# Side-chain changes in a nanobody against a DUF86 protein

The target is a DUF86 domain-containing protein from Thermoprotei.

Target sequence: MIINSLIESLGEYTKRLEELTLDDWRALYAGVYLLQIQAQALIDIVVKGCSELGLKVEGYVEAGKKLMDVGIISKEEFEFYRRVVGFRNIAVHAYASIDLEIVRRIITEREFERVYYLALKIVNELKKRGIDP

Starting nanobody, numbered sequentially along the chain: QVQLVESGGGLVQAGGSLRLSCAASGSTDLPLSMGWYRQAPGKERELVAAINILGTTKYADSVKGRFTISRDNAKNTVYLQMNSLKPEDTAVYYCNFRYVRFPSSGSYTESYWGKGTPVTVSS

Backbone model:
């Protein structure tokens, strides 16, 4: 199923981020890319989850809000998801605005683990509601 | 609310094996990491082995090659297979589960500990 493929990809990106050593500028830009595609994978899971629940959405933030409204994620989890959407939008559309020191902190402090954790929680909640990932 | 129940400890002769288990109840969330720590009398508690949500494992140098950590996510359970046991492995073994939380401020992880299961390795 598409959701299983997405969670597997997200896990792979997260594994690569875990393995990354920030010893030069090339590693830092690899980190930017990995964070971007990690964020996109979470967003895609959220959007697909809405589709499987029959929820119509027209945007990434709205998709997260709909999952919150039906109890799949908490308000705090939605606020984190919103920040992930924000990062992805900067990385894709306003890359000159990327703060590389924030990227460095996300990687060195392992903040990226929360993206994968939230994705797994969402998949588990969808499964509880009869959606076969 | 999360409660951890260890099992599998006991008395075993040097060179023997034991399999520890730790199951979580009170939550269906997957933990960020699961691990085993041990504390011998007069010593500080030390990490023995851990496995994280990605499947990445970490072992204390003193147990590498002899101990294997594994998990069963469907049962919310972590295992420690202990082979080639030595008297130096004698300790109380504690399981630890860490969960991610999403507070507006403060720590984003929360740890839970079992009550401990004694392991004695006799010569």
């Amino acid at each position: 199923m598409i959701i299983n493929s997405l969670i597997e990809s997200l896990g792979e990106y997260t594994k690569r981020l875990e393995e990354l050593t920030l010893d030069d500028w090339r590693a830092l830009y690899a980190g930017v890319y990995l964070l971007q595609i990690q964020a996109q994978a979470l967003i895609d899971i959220v959007v697909k989850g809405c589709s499987e629940l029959g929820l119509k959405v027209e945007g990434y933030v709205e998709a997260g809000k709909k999952l919150m409204d039906v109890g799949i994620i908490s308000k705090e989890e939605f606020e984190f998801y919103r920040r992930v959407v924000g990062f992805r939008n900067i990385a894709v559309h306003a890359y000159a605005s990327i703060d590389l020191e924030i990227v460095r902190r996300i990687i060195t402090e392992r903040e990226f683990e929360r993206v994968y954790y939230l994705a797994l929680k969402i998949v588990n909640e969808l499964k509880k509601r009869g959606i076969d990932p | 609310q999360v409660q951890l129940v260890e099992s599998g400890g006991g008395l075993v002769q040097a060179g023997g094996s034991l399999r520890l288990s730790c199951a979580a109840s009170g939550s269906t969330d997957l933990p960020l990491s699961m691990g085993w720590y041990r504390q011998a009398p007069g010593k500080e508690r030390e990490l023995v082995a851990a496995i994280n949500i990605l499947g990445t494992t970490k072992y204390a140098d003193s147990v590498k090659g002899r101990f294997t950590i594994s998990r069963d996510n469907a049962k919310n359970t972590v295992y420690l297979q202990m082979n080639s046991l030595k008297p130096e492995d004698t300790a109380v073994y504690y399981c630890n589960f860490r969960y991610v939380r999403f507070p507006s401020s403060g720590s984003y992880t929360e740890s839970y500990w079992g009550k401990g299961t004694p392991v004695t390795v006799s010569s």

All structures and shifts in binding described here are computed predictions, with no measurement to confirm them.

## Trial 1: Phe102Glu

Problem: The starting nanobody is the first template. What does Phe102Glu in its CDR3 do?

Solution: The change is expected to reduce affinity greatly. Phe102 lies against target Glu76, Glu77, Phe80, Arg114 and Tyr117, whereas the variant has no reliably predicted binding mode. Glutamate probably both forfeits aromatic packing and brings a negative charge beside two acidic residues.

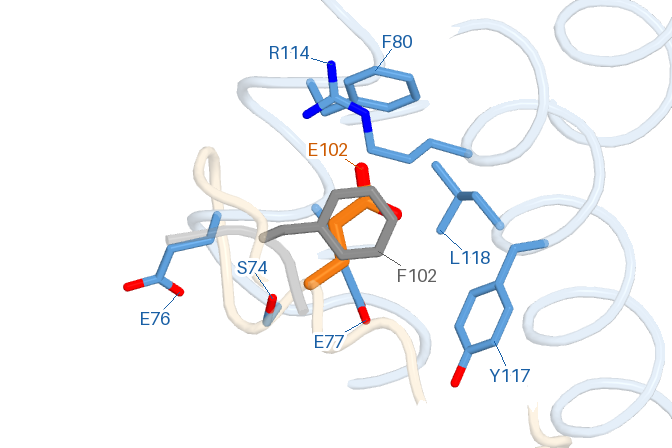
Phe102Glu laid onto the template's pose, with the old side chain gray, the new one orange and target residues, including Glu76, Glu77, Phe80 and Tyr117, blue. Dashes in these pictures mark polar contacts in a single prediction; some don't hold up in repeat predictions, and the text doesn't count them.

## Trial 2: Ile53Gly

Problem: How does Ile53Gly, in CDR2, compare with the template?

Solution: It underperforms badly in silico. Ile53 rests on target Tyr116, Tyr117 and Leu120, and with glycine the nanobody cannot be placed with confidence. Removing the side chain likely leaves this hydrophobic patch uncovered.

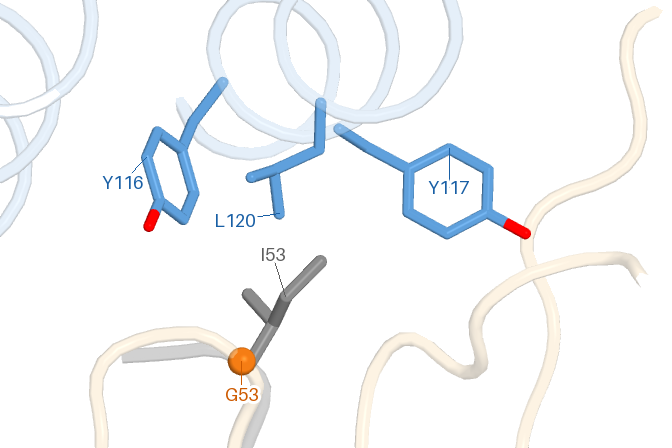
Ile53Gly beside target Tyr116, Tyr117 and Leu120.

## Trial 3: Phe102Met

Problem: What follows from Phe102Met in CDR3?

Solution: This change is computed to be strongly unfavorable. No dependable complex emerges to replace the one in which the ring meets target Phe80, Tyr117 and their neighbors. Methionine is nonpolar but flexible, which suggests that the site needs a flat aromatic shape as well as hydrophobicity.

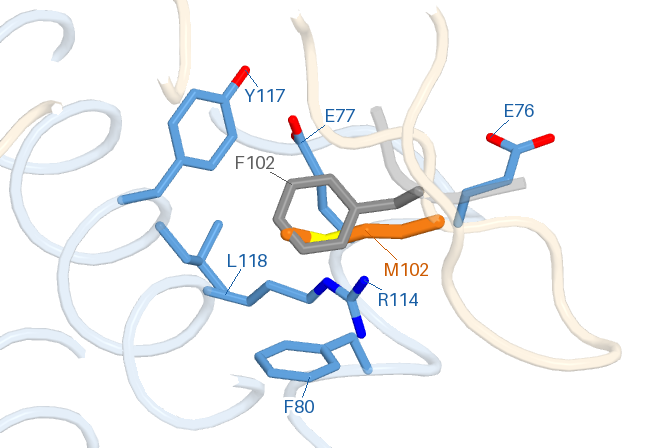
Phe102Met among target Glu76, Glu77, Phe80, Arg114 and Tyr117.

## Trial 4: Tyr99Asp

Problem: Tyr99Asp puts a short acid in CDR3. How does it fare?

Solution: The variant is far inferior by the score. Tyr99 only grazes target Tyr117, yet aspartate leaves the binding geometry uncertain. So small a contact does not explain the loss, and the ring may instead support the loop's shape.

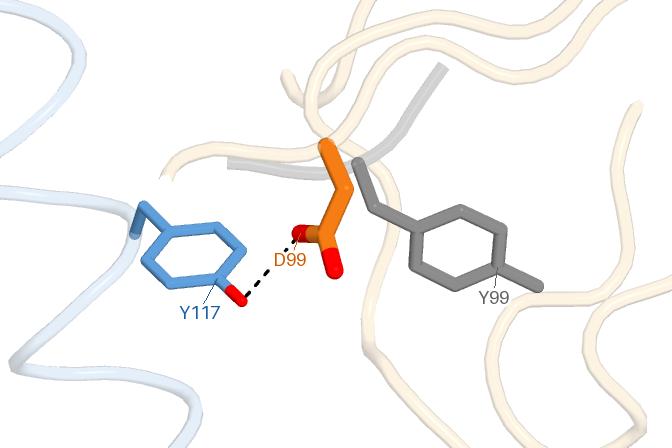
Tyr99Asp near target Tyr117.

## Trial 5: Phe102Lys

Problem: What is the effect of a positive charge in CDR3, through Phe102Lys?

Solution: Lysine is expected to reduce affinity sharply. Although target Glu76 and Glu77 border the original ring, the complementary charge yields no convincing complex. Acidic, basic and flexible nonpolar replacements all fall short, pointing to the ring itself as the likely requirement.

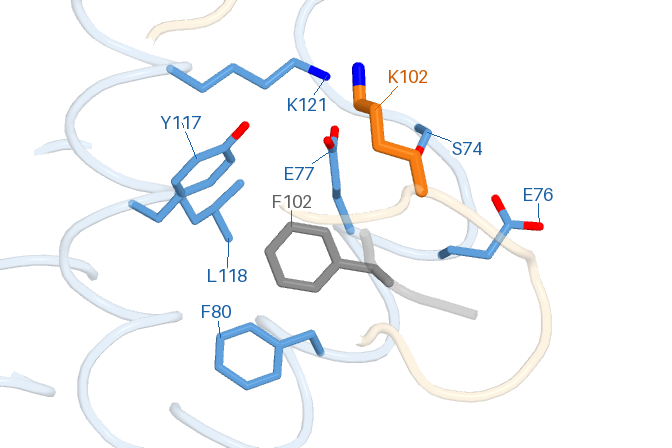
Phe102Lys laid onto the template's pose, near target Glu76, Glu77, Phe80, Tyr117 and Lys121.

## Trial 6: Leu54Val

Problem: Leu54Val shortens a CDR2 side chain. What happens?

Solution: The variant outperforms the template in silico and takes its place. Leucine contacts target Thr14, Glu18 and Tyr116, while valine keeps Thr14 and Tyr116 and withdraws from Glu18.

In CDR1, Asp29 gains packing and a salt bridge with target Lys121, and Thr28 settles against target Lys128. Target Tyr117 loses a backbone hydrogen bond from binder Leu30 and packing from binder Leu32. The smaller side chain may ease crowding near a carboxylate and let the nanobody seat differently.

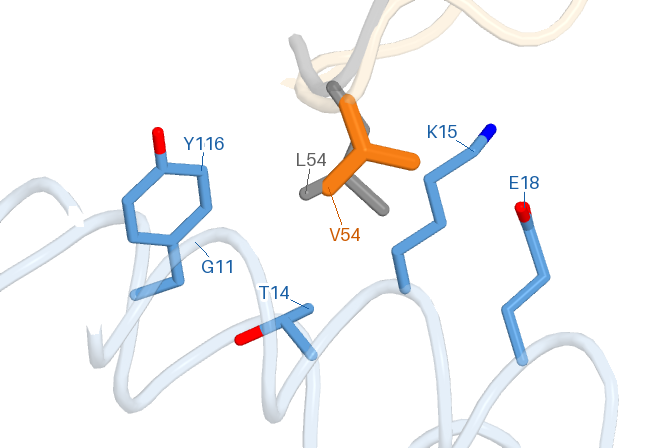
Leu54Val with target Thr14, Lys15, Glu18 and Tyr116.

## Trial 7: Val100Phe

Problem: With Val54 carried forward, what does Val100Phe in CDR3 do?

Solution: It is computed to be highly unfavorable. Val100 fits against target Arg114 and Tyr117, but no trustworthy arrangement is found with phenylalanine. The ring is probably too bulky for that space.

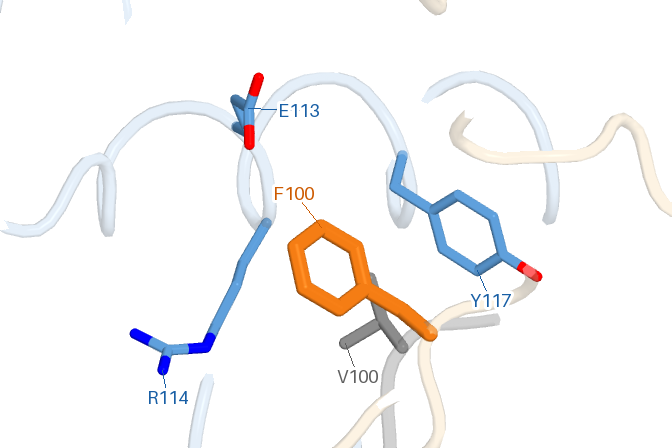
Val100Phe next to target Glu113, Arg114 and Tyr117.

## Trial 8: Asp29Glu

Problem: Asp29Glu lengthens a CDR1 side chain and keeps its charge. What is the result?

Solution: The change is expected to reduce affinity substantially. Asp29 lies against target Lys121 and forms a salt bridge with it, despite the like charge of target Glu125 nearby. Glutamate instead hydrogen-bonds to target Tyr117, and binder Thr56 loses its hydrogen bond to target Lys15. The ion pair seems to depend on reach as well as charge.

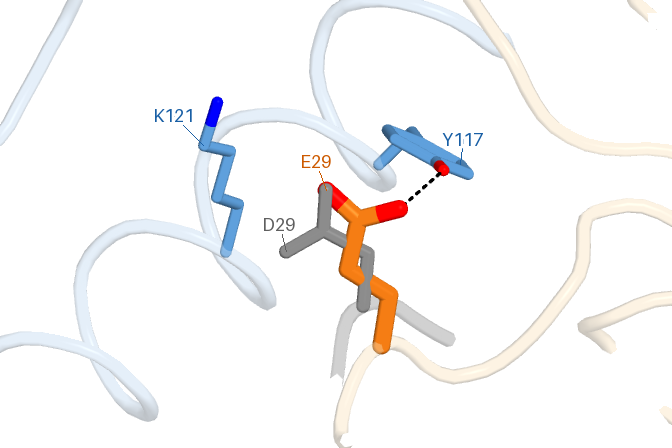
Asp29Glu with target Tyr117 and Lys121.

## Trial 9: Val54Ile

Problem: How does the template respond to Val54Ile in CDR2?

Solution: Isoleucine is inferior by the score, so valine stays. The larger residue retains contact with target Thr14 and Tyr116 and also reaches Lys15 and Glu18. Both leucine and isoleucine touch Glu18 and both trail valine, suggesting that nonpolar bulk against this acid carries a cost.

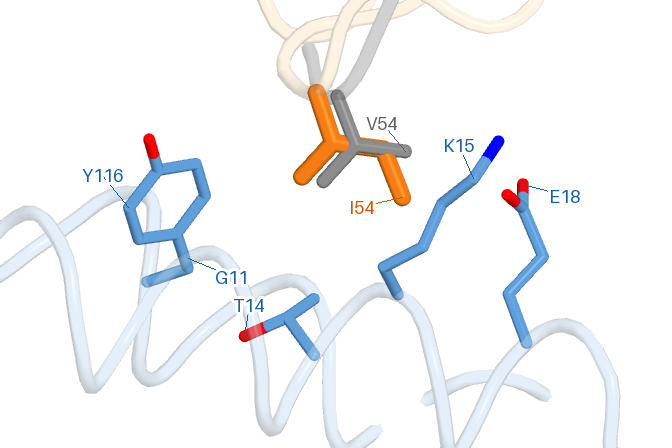
Val54Ile alongside target Thr14, Lys15, Glu18 and Tyr116.

## Trial 10: Tyr99Asn

Problem: What does a neutral amide do in CDR3, as Tyr99Asn?

Solution: It underperforms by a wide margin in silico. The template's light touch between Tyr99 and target Tyr117 gives way to an unresolved binding mode. Since asparagine and aspartate both do poorly, loss of the tyrosine is a likelier cause than added charge.

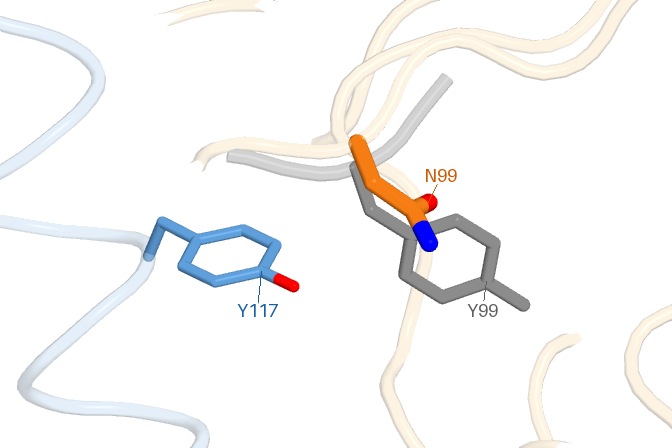
Tyr99Asn beside target Tyr117.

## Trial 11: Thr56Glu

Problem: Thr56Glu adds an acid to CDR2. Which way does the prediction go?

Solution: The change is computed to be very unfavorable. Thr56 hydrogen-bonds to target Lys15 and Glu18 and leans on the latter, whereas the variant cannot be positioned reliably. A hydroxyl can both donate and accept hydrogen bonds. The longer carboxylate only accepts them and may repel Glu18.

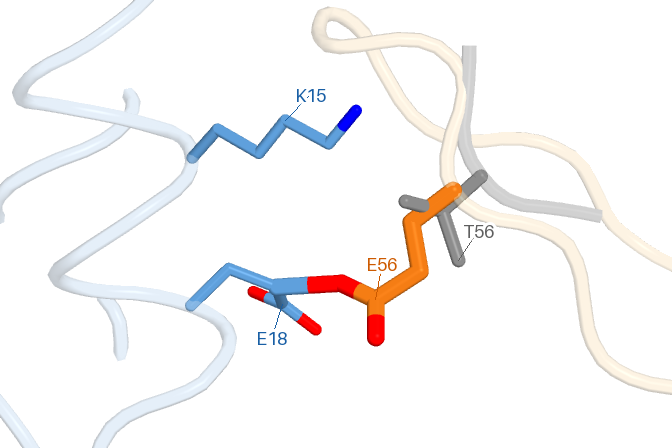
Thr56Glu with target Lys15 and Glu18.

## Trial 12: Pro31Ser

Problem: What comes of Pro31Ser in CDR1?

Solution: Serine is expected to reduce affinity. Either residue merely brushes target Tyr117, but the neighbors shift. Binder Leu30 gains a backbone hydrogen bond to target Tyr117 and packing with target Leu120, while binder Asp29 stops packing against target Lys121 and moves away from target Glu125. These mixed effects give no clear explanation, though proline may hold the loop in a useful shape.

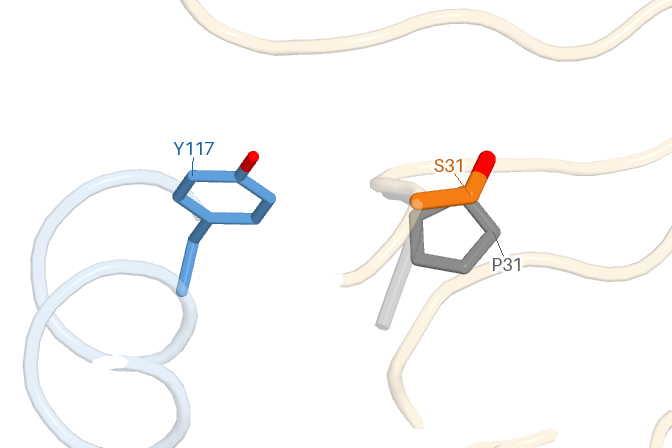
Pro31Ser near target Tyr117.

## Trial 13: Val100Pro

Problem: How does Val100Pro in CDR3 affect the design?

Solution: It is expected to enhance affinity greatly, and the variant becomes the template. Proline sits against target Arg114 and Tyr117, as valine does. Binder Asp29 and Tyr99 now pack against that tyrosine too, and Asp29 hydrogen-bonds to it.

In exchange, Asp29 loses its salt bridge to target Lys121, and binder Thr28 its packing with target Lys128. Proline restricts the backbone, so it plausibly sets CDR3 in a shape that helps the loops close around Tyr117.

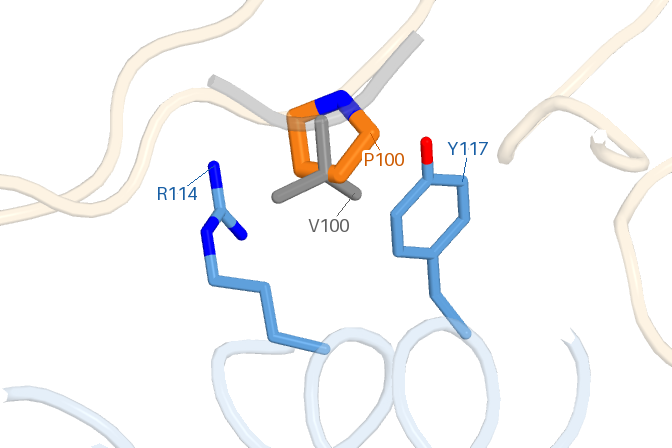
Val100Pro beside target Arg114 and Tyr117.

## Trial 14: Ile53Trp

Problem: The template now holds Val54 and Pro100. What does Ile53Trp in CDR2 do?

Solution: By the score, tryptophan is greatly inferior. Isoleucine nestles against target Tyr116, Tyr117 and Leu120, while the large indole gives no credible bound structure. With glycine also faring poorly, this patch appears to suit a medium-sized hydrophobic residue.

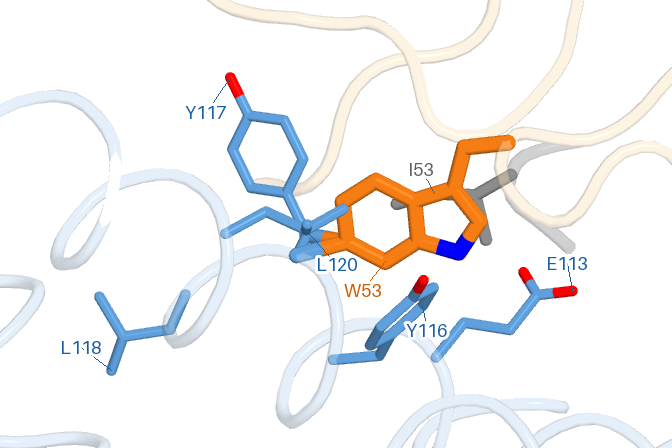
Ile53Trp among target Glu113, Tyr116, Tyr117 and Leu120.

## Trial 15: Pro103Thr

Problem: What is the outcome of Pro103Thr in CDR3?

Solution: The variant is superior by the score and is adopted as the template. Pro103 makes a backbone hydrogen bond to target Arg83, whereas threonine only skims target Glu76 and Arg83.

Elsewhere, binder Asp29 recovers its salt bridge with target Lys121. Target Arg114 gains a hydrogen bond with binder Thr109 and loses one with the backbone of binder Tyr108. The benefit is probably indirect, with a freer loop allowing these adjustments.

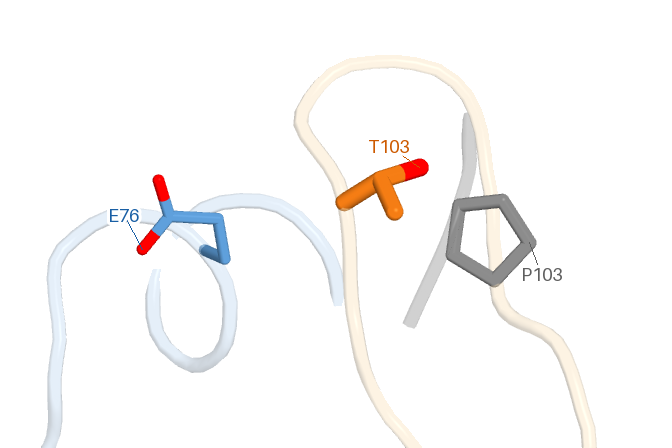
Pro103Thr near target Glu76.

## Trial 16: Pro100Gly

Problem: With Thr103 carried forward, how does Pro100Gly in CDR3 fare?

Solution: Glycine underperforms severely in silico. Proline's packing against target Arg114 and Tyr117 is replaced by a backbone hydrogen bond to Tyr117. Binder Asp29 loses its hydrogen bond and packing with that tyrosine, and binder Ile53 leaves target Leu120.

New backbone hydrogen bonds, from binder Leu30 to Tyr117 and binder Tyr108 to Arg114, do not compensate. Taken with valine and phenylalanine, this suggests that position 100 needs compact packing and benefits from rigidity.

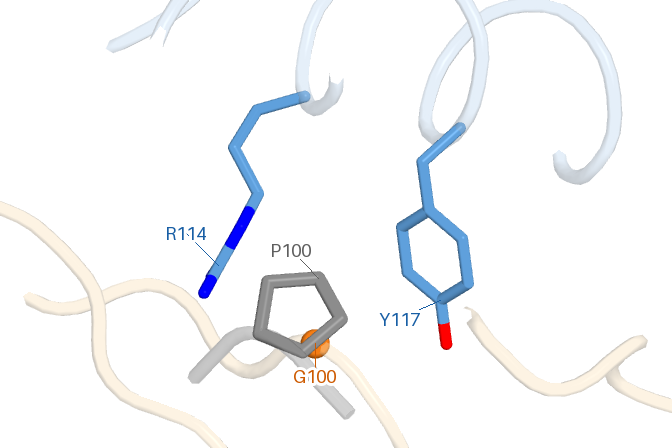
Pro100Gly with target Arg114 and Tyr117.

## Trial 17: Ser104Lys

Problem: Ser104Lys places a long, basic side chain in CDR3. What does it do?

Solution: The change is computed to be roughly neutral, and the template keeps serine. Ser104 makes only glancing contact with target Glu76, Glu79 and Arg83. Lysine forms a backbone hydrogen bond to Arg83 but no salt bridge with either acid, consistent with a tolerant position at the rim.

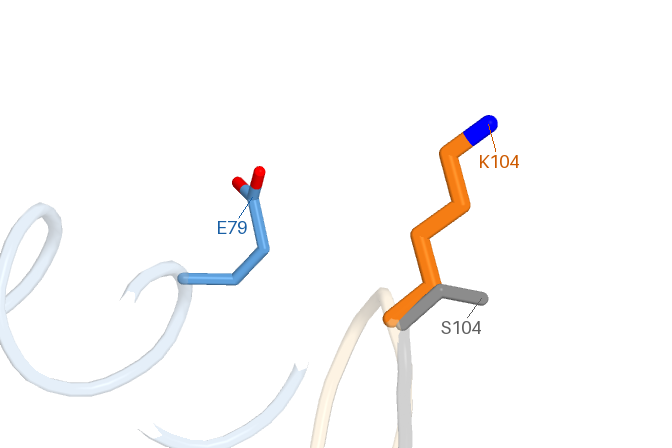
Ser104Lys near target Glu79.

## The resulting design

The best design overall carries Leu54Val, Val100Pro and Pro103Thr. It far outperforms the starting nanobody in silico, and its interface is predicted with confidence.

Final sequence: QVQLVESGGGLVQAGGSLRLSCAASGSTDLPLSMGWYRQAPGKERELVAAINIVGTTKYADSVKGRFTISRDNAKNTVYLQMNSLKPEDTAVYYCNFRYPRFTSSGSYTESYWGKGTPVTVSS

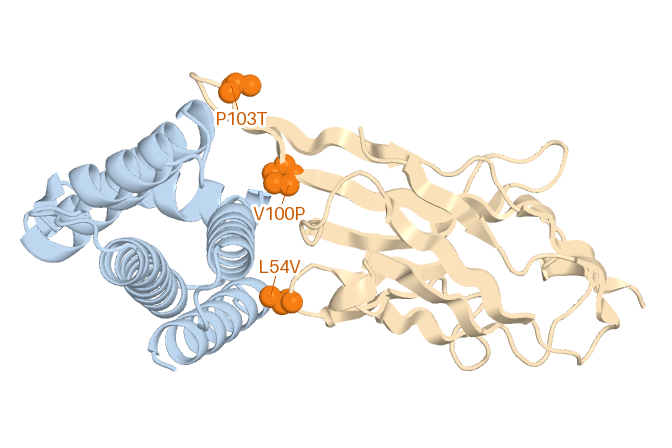
The whole final complex, with the target pale blue, the binder pale orange and the side chains from Leu54Val, Val100Pro and Pro103Thr as orange spheres.

## What this target wants from a binder

The predictions favor a binder that surrounds target Tyr117 with all three loops, here through Asp29, Leu32, Ile53, Tyr99, Pro100 and Phe102.

In CDR3, they favor aromatic residues at 99 and 102, a compact, rigid proline at 100, and threonine over proline at 103. Position 104 accepts serine or lysine. In CDR2, they favor a medium hydrophobic side chain at 53, the smaller valine at 54, and a short hydroxyl-bearing residue at 56 to engage target Lys15 and Glu18. In CDR1, they favor proline at 31 and aspartate at 29, paired with target Lys121.

Further modelled hydrogen bonds link binder Thr28 to target Lys128, binder Asn52 to target Glu18, and binder Ser107 and Thr109 to target Arg114, though no trial changes these positions.

The predictions argue against losing the rings at 99 and 102, placing glycine or a bulky aromatic at 53 or 100, enlarging Val54, and introducing glutamate at 29 or 56.